# Reading a nanobody's interface with a bacterial cupin

A glycine, the one amino acid with no side chain, sits with a glutamate close by on either side at the site studied here. The target is a cupin domain-containing protein from Bacteroidota, possibly just one domain of it, and the binder is a 117-residue nanobody. All structures and outcomes below are computed predictions, plausible but unverified by experiment.

Target sequence: MSEIKSTDATPQRPDGERVLDASITEIDINAFIEKIKSESTWKDSDRNSMTIHKSEQLVVVLIGLHEGAEMKPHKAGGILSLQVLHGKIDFIAEDKKTTMKKGNMLVLHENIFHNVIALEESFLLLSIAKVKEAG

Starting nanobody: EVQLVESGGGLVQTGGSLRLSCTASGSLSNFLSMGWYRQVPGTQYELVAGISRSGHIRYEDSVKGRFTISRDNAKNTLYLQMNSLKPEDTGMYYCAGLNRETREYSWGQGTQVTVSS

Computed backbone of the complex, before any changes:
């Protein structure tokens, strides 16, 4: 339940009833923020998230964090960008803490351990440009 | 500087229960979040259970349904109720809190939990 991936199609069954070949996918991020807040996972956990796009080359995830939520240290198999859409976070990597608020964005190279701590309720847009074969 | 002191560890047989306590030298409201971490021999530290200042809770998957985190703000104490213990739960358990103003972690000294077959 931690990942909700549907924007135009249900990922549960890849039966092809949706527009699978669309060259353009329009996304209303503000509507997805409200959807994250409305789901029971938001009430029952310190976070909720939705995968907005996922392909071989690019993953885009909308992440909601309650105050004090921590995304445990991990590393990504690709170059990531993280943008704060709402709220305030500490981003920690390589012994460096960067405080980020609405309008701030950073880019991190692959295979660097990092974690995020929400200093208040926050919504983040995460994009990962996947690296072929090596993560 | 807020200090955290754990207690309640010990030796218990598989299927048994333990309750860990973590008493803070100051108000728990000073923390954005608090949690229990463990180090299993040969592994890195991992979050077992966490609770935010506003009360939102998270559990590591392997303990969900068996462990319960709670707190008593009047006693400045964080708890971990551990039920249905398994040998894999053996390790040193640490209480930690992220200070709201300084954004630095405070860590306790750890308490040993040993689950025998």
């Amino acid at each position: 339940m931690s990942e909700i991936k549907s924007t135009d199609a249900t990922p549960q069954r890849p039966d092809g009833e949706r527009v699978l070949d669309a060259s353009i996918t329009e996304i209303d991020i503000n509507a997805f923020i409200e959807k994250i807040k409305s789901e029971s996972t938001w009430k029952d956990s310190d976070r909720n998230s939705m995968t907005i796009h996922k392909s071989e080359q690019l993953v885009v995830v909308l992440i909601g964090l309650h105050e004090g939520a921590e995304m445990k240290p991990h590393k990504a198999g690709g170059i990531l960008s993280l943008q704060v859409l709402h709220g305030k976070i500490d981003f920690i990597a390589e012994d460096k803490k960067t405080t980020m608020k609405k309008g701030n964005m950073l880019v991190l190279h692959e295979n660097i351990f990092h974690n995020v701590i929400a200093l208040e309720e926050s919504f983040l847009l995460l994009s990962i440009a996947k690296v072929k074969e090596a993560g | 500087e807020v200090q955290l002191v754990e207690s309640g560890g010990g030796l218990v047989q598989t299927g048994g229960s333990l309750r860990l306590s973590c008493t803070a030298s100051g108000s728990l409201s000073n923390f954005l979040s608090m949690g229990w971490y463990r180090q299993v021999p040969g592994t890195q530290y991992e979050l077992v259970a966490g609770i935010s200042r506003s009360g939102h809770i998270r559990y590591e998957d392997s303990v969900k349904g068996r462990f319960t985190i709670s707190r008593d703000n009047a006693k400045n104490t964080l708890y971990l109720q551990m039920n249905s213990l398994k040998p894999e739960d053996t390790g040193m358990y640490y209480c930690a809190g992220l200070n709201r103003e300084t954004r630095e972690y405070s860590w306790g000294q750890g308490t040993q939990v040993t689950v025998s077959s």

Numbering runs sequentially along each chain, not by an antibody scheme. Each candidate is built on the incumbent, the best design so far, and compared with it.

## 1. L32N/S52H

L32N/S52H is likely detrimental to binding relative to the incumbent. The binder's Leu32, in CDR1, rests against target Glu67 and Leu119, while Ser52, in CDR2, only grazes Glu67. The variant has no reliable modelled pose. Losing a hydrophobic side chain or crowding in a ring could each be responsible.

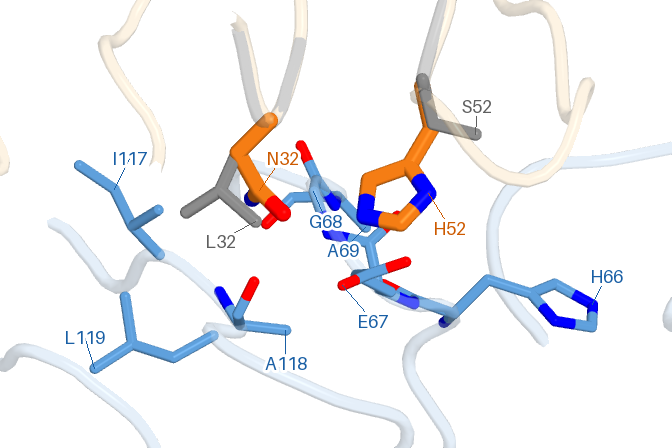
L32N/S52H laid onto the earlier pose near target Glu67 and Leu119, with old side chains gray, new ones orange and target residues blue. Dashes in these pictures mark polar contacts in a single prediction; a bond that most other predictions lack is treated as absent in the text.

## 2. R58E/Y105N

R58E/Y105N is predicted to be an affinity-reducing change. The binder's Arg58, in CDR2, lies against target Asp46 and the like-charged Arg47, and Tyr105, in CDR3, hydrogen-bonds to target Glu70. The variant cannot be placed with any certainty. Glutamate might suit Arg47 but repel Asp46, and asparagine may be too short to replace tyrosine.

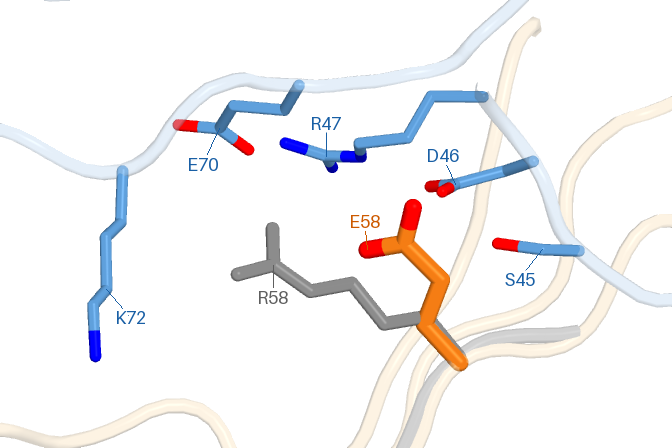
R58E laid onto the earlier pose near target Asp46 and Arg47.

## 3. S52T

The binder with S52T should bind more avidly than the incumbent. Where serine brushes only target Glu67, threonine lightly touches Asp46, Glu67, Gly68 and Ala69. Its extra methyl group plausibly fills a little space without crowding. Thr52 is carried forward.

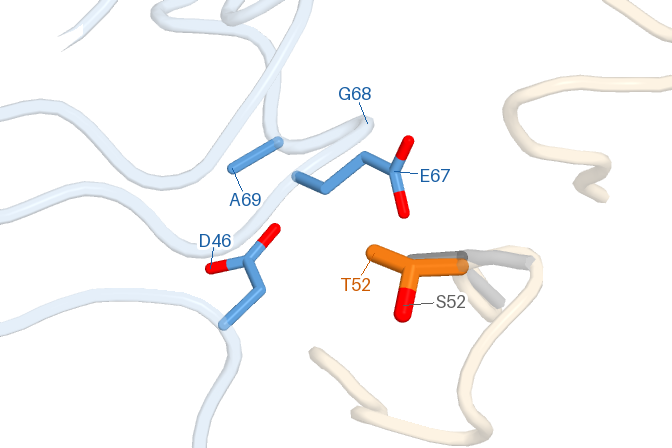
S52T beside target Asp46, Glu67, Gly68 and Ala69.

## 4. N99R

Following N99R, the complex shows essentially unchanged predicted binding. Neither asparagine nor arginine at this CDR3 position keeps a steady contact with the target, so the added charge apparently finds no partner. Asn99 stays.

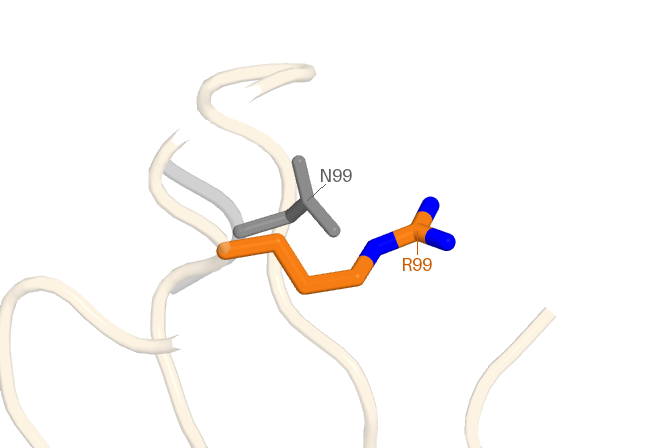
N99R, with no target residue close enough to be drawn.

## 5. Y105R

The complex bearing Y105R is likely tighter than the incumbent's. Tyrosine's hydrogen bond to target Glu70 becomes a salt bridge. Arginine is long and donates hydrogen bonds too, but adds a positive charge, which probably suits this carboxylate better. Arg105 is kept.

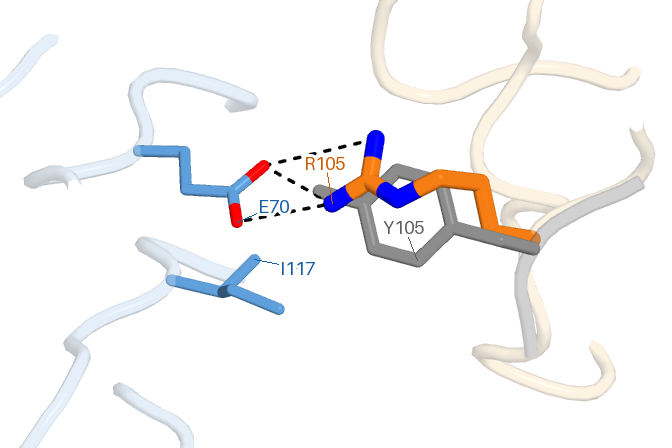
Y105R with target Glu70 and Ile117.

## 6. R53I/S54G

R53I/S54G is likely beneficial for binding. In CDR2, Arg53 hardly reaches target Glu67, whereas isoleucine settles against it. Position 54 has no steady contact before or after. Elsewhere, the binder's Thr52 loses its packing against Glu67, and its His56 loses a hydrogen bond to target His66. The gain could come from the new packing or from glycine's backbone freedom. Both edits enter the incumbent.

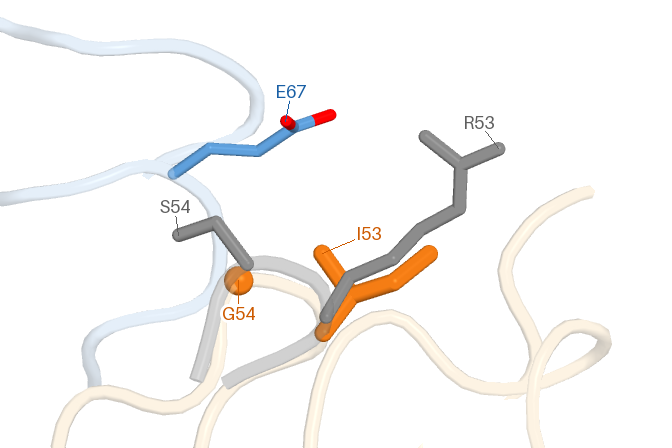
R53I/S54G near target Glu67.

## 7. I53A/R105N

The I53A/R105N variant is expected to have reduced affinity. Alanine gives up isoleucine's contact with target Glu67, and asparagine merely skims Glu70, where arginine forms a salt bridge. Both replacements seem too short for their partners, though their shares of the loss are unknown.

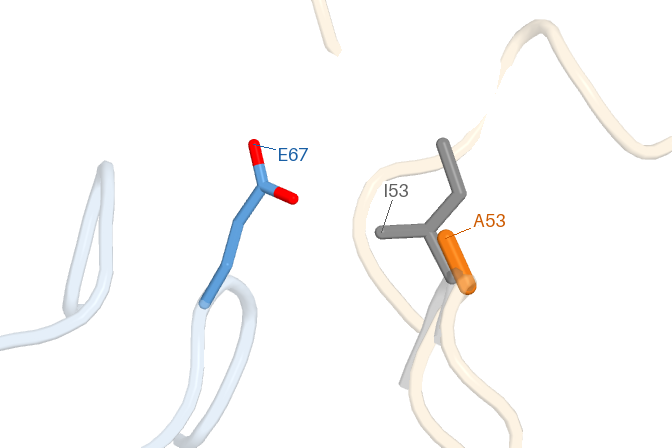
I53A near target Glu67.

## 8. R58H

The binder with R58H should bind less avidly than the incumbent. Histidine still lies against target Arg47 but no longer against Asp46. The close pairing of positive charges at this position disappears, although the binder's Arg103 now approaches the like-charged target Lys88. Contact with Asp46 may matter more than relief from Arg47.

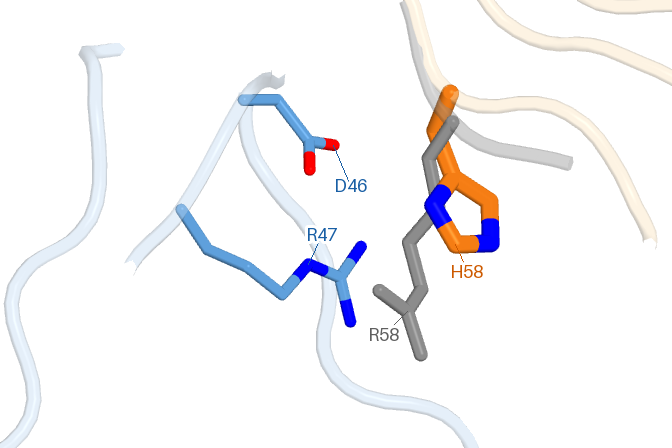
R58H beside target Asp46 and Arg47.

## 9. T52K/R105H

Following T52K/R105H, predicted binding is severely impaired. In the incumbent, Thr52 sits against target Gly68 and Arg105 pairs with Glu70, but the variant yields no dependable pose. Lysine may be too long for a spot so near the target's backbone, and histidine, mostly uncharged, is a poor substitute in a salt bridge.

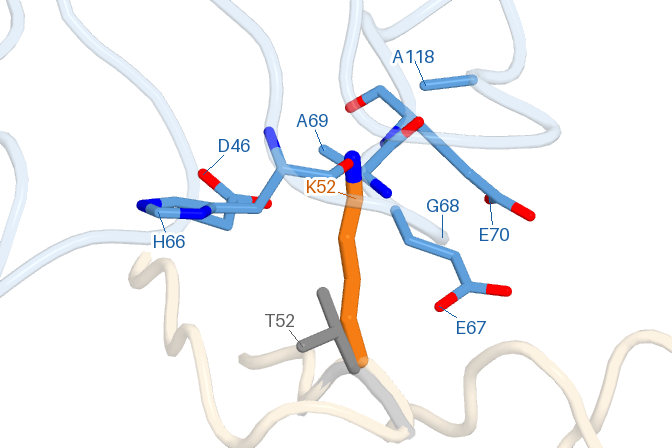
T52K laid onto the earlier pose near target Glu67, Gly68 and Ala69.

## 10. L98D

The complex bearing L98D is likely far looser than the incumbent's. Leu98, in CDR3, makes a hydrophobic contact with target Ile117. Aspartate loses it and brings a negative charge close to target Glu70, and the binder shifts position. This single edit suggests that the spot wants a nonpolar side chain and tolerates an acid badly.

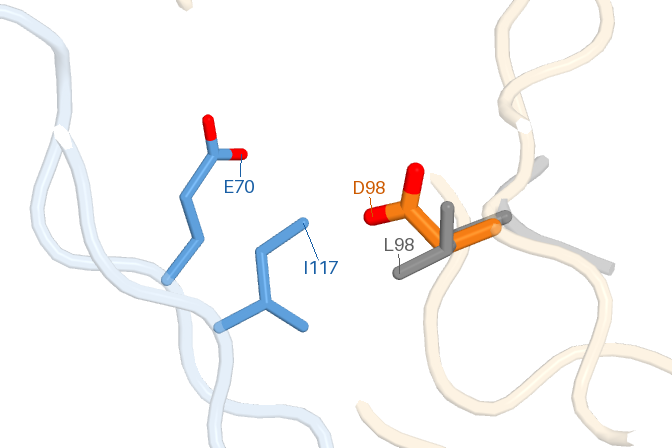
L98D with target Glu70 and Ile117.

## 11. R58N

R58N is likely neutral for binding. Asparagine stays against target Asp46 while dropping both the packing and the charge repulsion with Arg47. Histidine keeps the opposite partner and fares worse, which hints that Asp46 is the more useful neighbour. Arg58 remains in the incumbent.

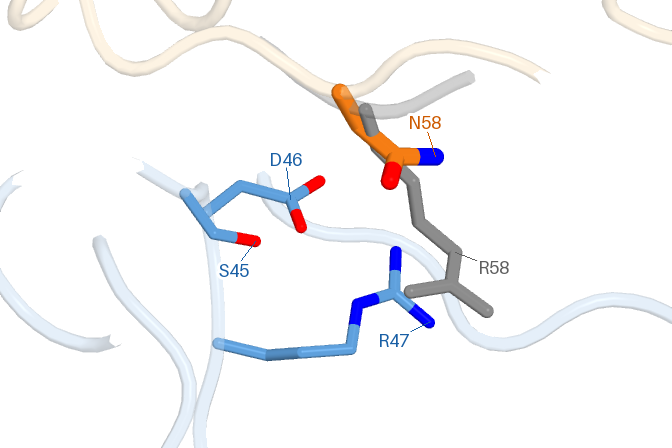
R58N beside target Ser45, Asp46 and Arg47.

## 12. R103G

R103G is predicted to cut affinity sharply. Arg103, in CDR3, forms a salt bridge with target Asp90, makes a backbone hydrogen bond with Lys97 despite their like charges, and leans on Leu119. With glycine, no trustworthy pose emerges. Arginine probably anchors the loop through both its charged tip and its aliphatic stem, and glycine may also make the loop floppier.

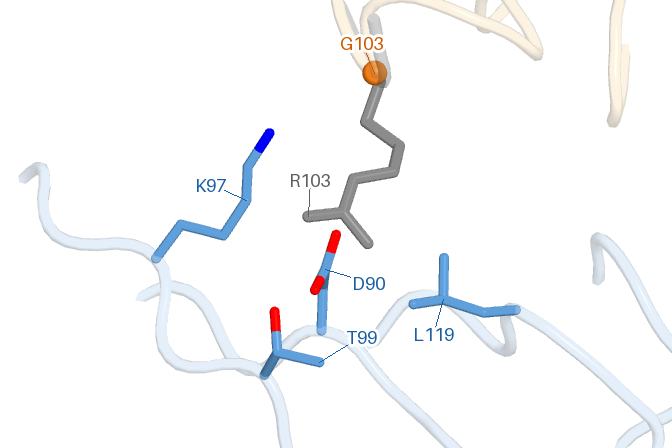
R103G laid onto the earlier pose near target Asp90, Lys97, Thr99 and Leu119.

## 13. S33N/I53R

The binder with S33N/I53R should bind more avidly than the incumbent. Ser33, in CDR1, by now makes only glancing contact with target Gly68 and Glu70. The longer asparagine hydrogen-bonds to Glu70 and to the backbone of Gly68, which no side chain shields. Arginine returns to position 53 and this time forms a salt bridge with target Glu67, so its value seems to depend on its surroundings. Either edit could supply the gain, and both are carried forward.

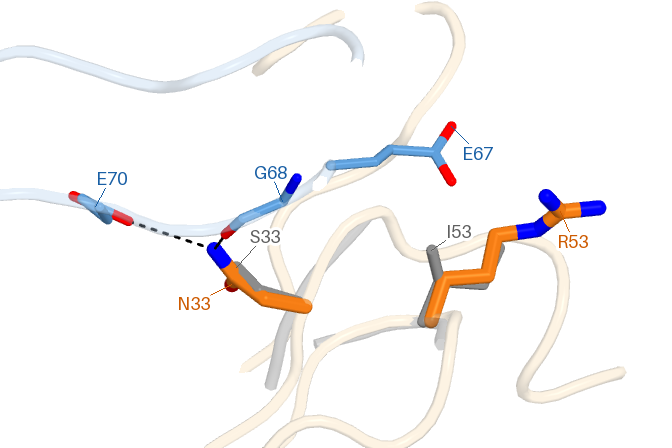
S33N/I53R with target Glu67, Gly68 and Glu70.

## 14. T52K/R103N

Following T52K/R103N, the modelled complex shows greatly impaired binding. The edits remove threonine's fit against target Gly68 and the arginine that engages target Asp90, Lys97, Thr99 and Leu119, leaving no credible pose. Asparagine lacks arginine's reach and charge. Since losing Arg103 is costly even alone, this candidate says little about Lys52.

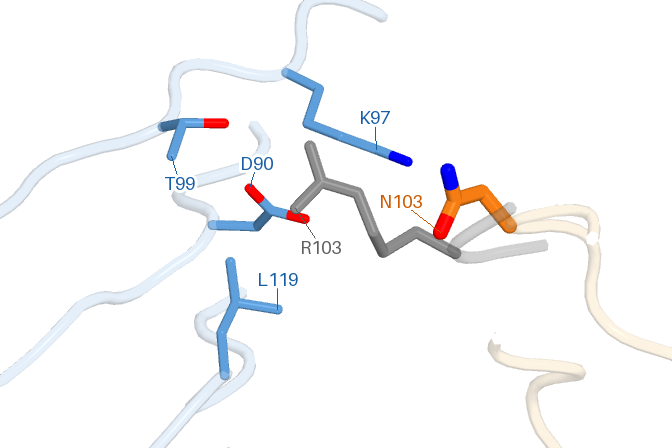
R103N laid onto the earlier pose near target Asp90, Lys97, Thr99 and Leu119.

## 15. T52S/R58P

The complex bearing T52S/R58P is likely looser than the incumbent's. Serine preserves the contact with target Gly68. Proline still touches target Asp46, but loses the salt bridge that Arg58 now makes there, along with the contact to Arg47. Touching Asp46 is thus no guarantee: proline may strain the binder's backbone, and reversing the helpful S52T edit may also cost something.

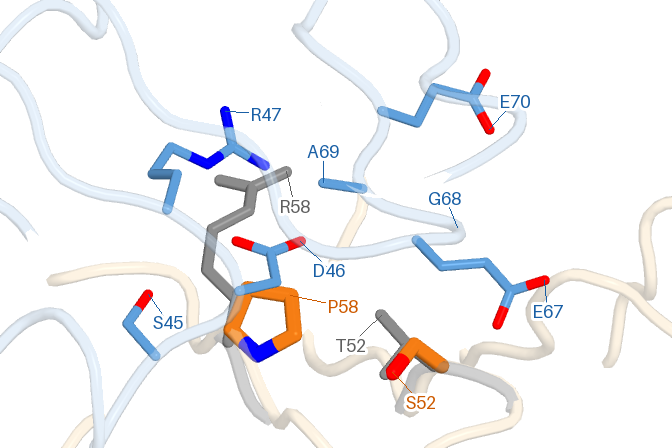
T52S/R58P with target Asp46, Arg47 and Gly68.

## 16. L32T/L98V

L32T/L98V is likely highly detrimental to binding. The binder's Leu32 lies against target Glu67 and Gly68, and its Leu98 against Ile117. With both shortened to β-branched residues, the binder finds no well-defined placement. Valine is still hydrophobic, so reach and shape may matter, but the effect of Thr32 cannot be separated out.

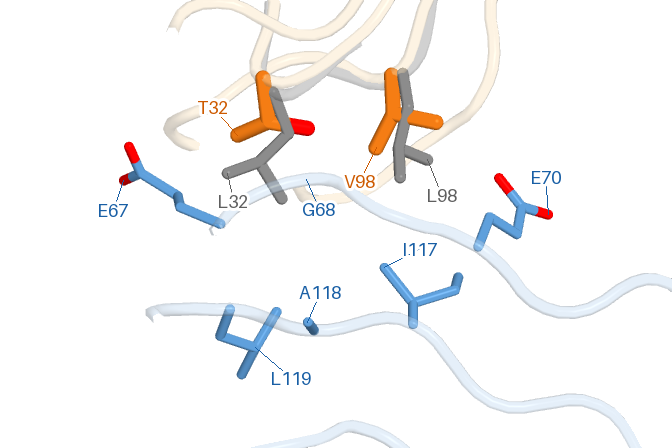
L32T/L98V laid onto the earlier pose near target Glu67, Gly68 and Ile117.

## 17. R58N

R58N, made on the present incumbent, is again predicted to be affinity-neutral. Asparagine keeps touching target Asp46 but gives up the salt bridge there and the contact with Arg47. The binder's Arg53 also loses its salt bridge to target Glu67. Relief of the repulsion from Arg47 may offset these losses, though the contacts do not fully explain the tie. Arg58 stays.

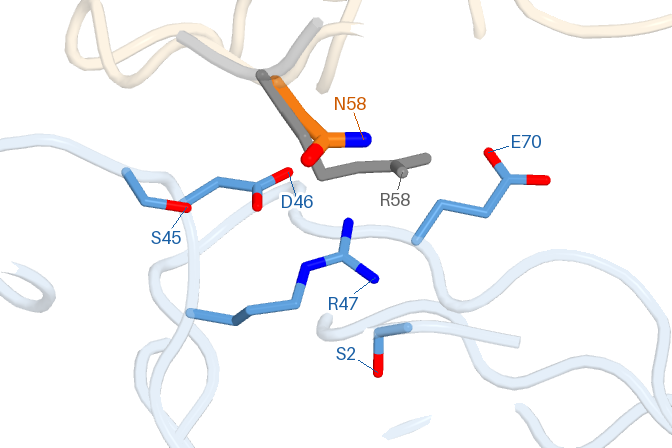
R58N near target Asp46 and Arg47.

## The resulting design

Candidate 13 is the best overall, with far better predicted binding than the start and a well-defined modelled interface. It carries S33N/S52T/S54G/Y105R, with position 53 back at its original arginine.

Final nanobody: EVQLVESGGGLVQTGGSLRLSCTASGSLSNFLNMGWYRQVPGTQYELVAGITRGGHIRYEDSVKGRFTISRDNAKNTLYLQMNSLKPEDTGMYYCAGLNRETRERSWGQGTQVTVSS

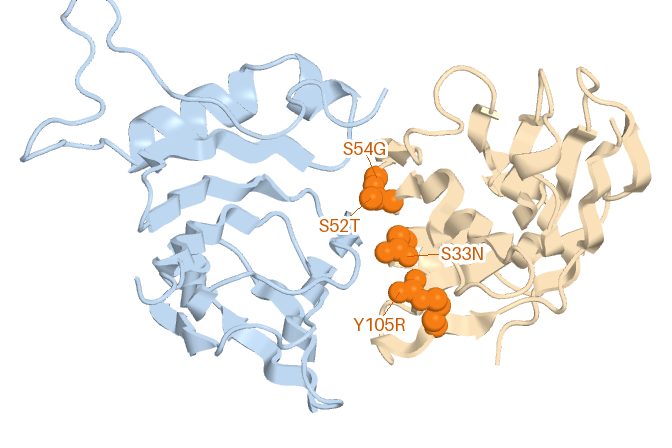
The whole final complex, with the target pale blue, the binder pale orange and side chains that differ from the start as orange spheres.

## What this target wants from a binder

The predictions favor positive side chains that reach the target's carboxylates. The binder's Arg103 at Asp90 and Arg105 at Glu70 are each supported by a single edit. Arg53 pairs with Glu67 in the final model, although isoleucine also packs there. Charge at position 99, out of contact, adds nothing apparent.

Around target Gly68, the predictions favor a compact threonine at binder position 52 and a hydrogen-bonding asparagine at 33, the latter tested only with another edit. Leucine suits position 98, against target Ile117, and probably 32, against Glu67 and Gly68. Position 58, beside target Asp46, accepts arginine or asparagine.

The clearest things to avoid are an acid at 98, removal of the arginine side chain at 103, and histidine at 58. On the weaker evidence of paired edits, the predictions also disfavor bulky residues at 52, glutamate or proline at 58, alanine at 53, and shorter side chains at 32, 98 and 105.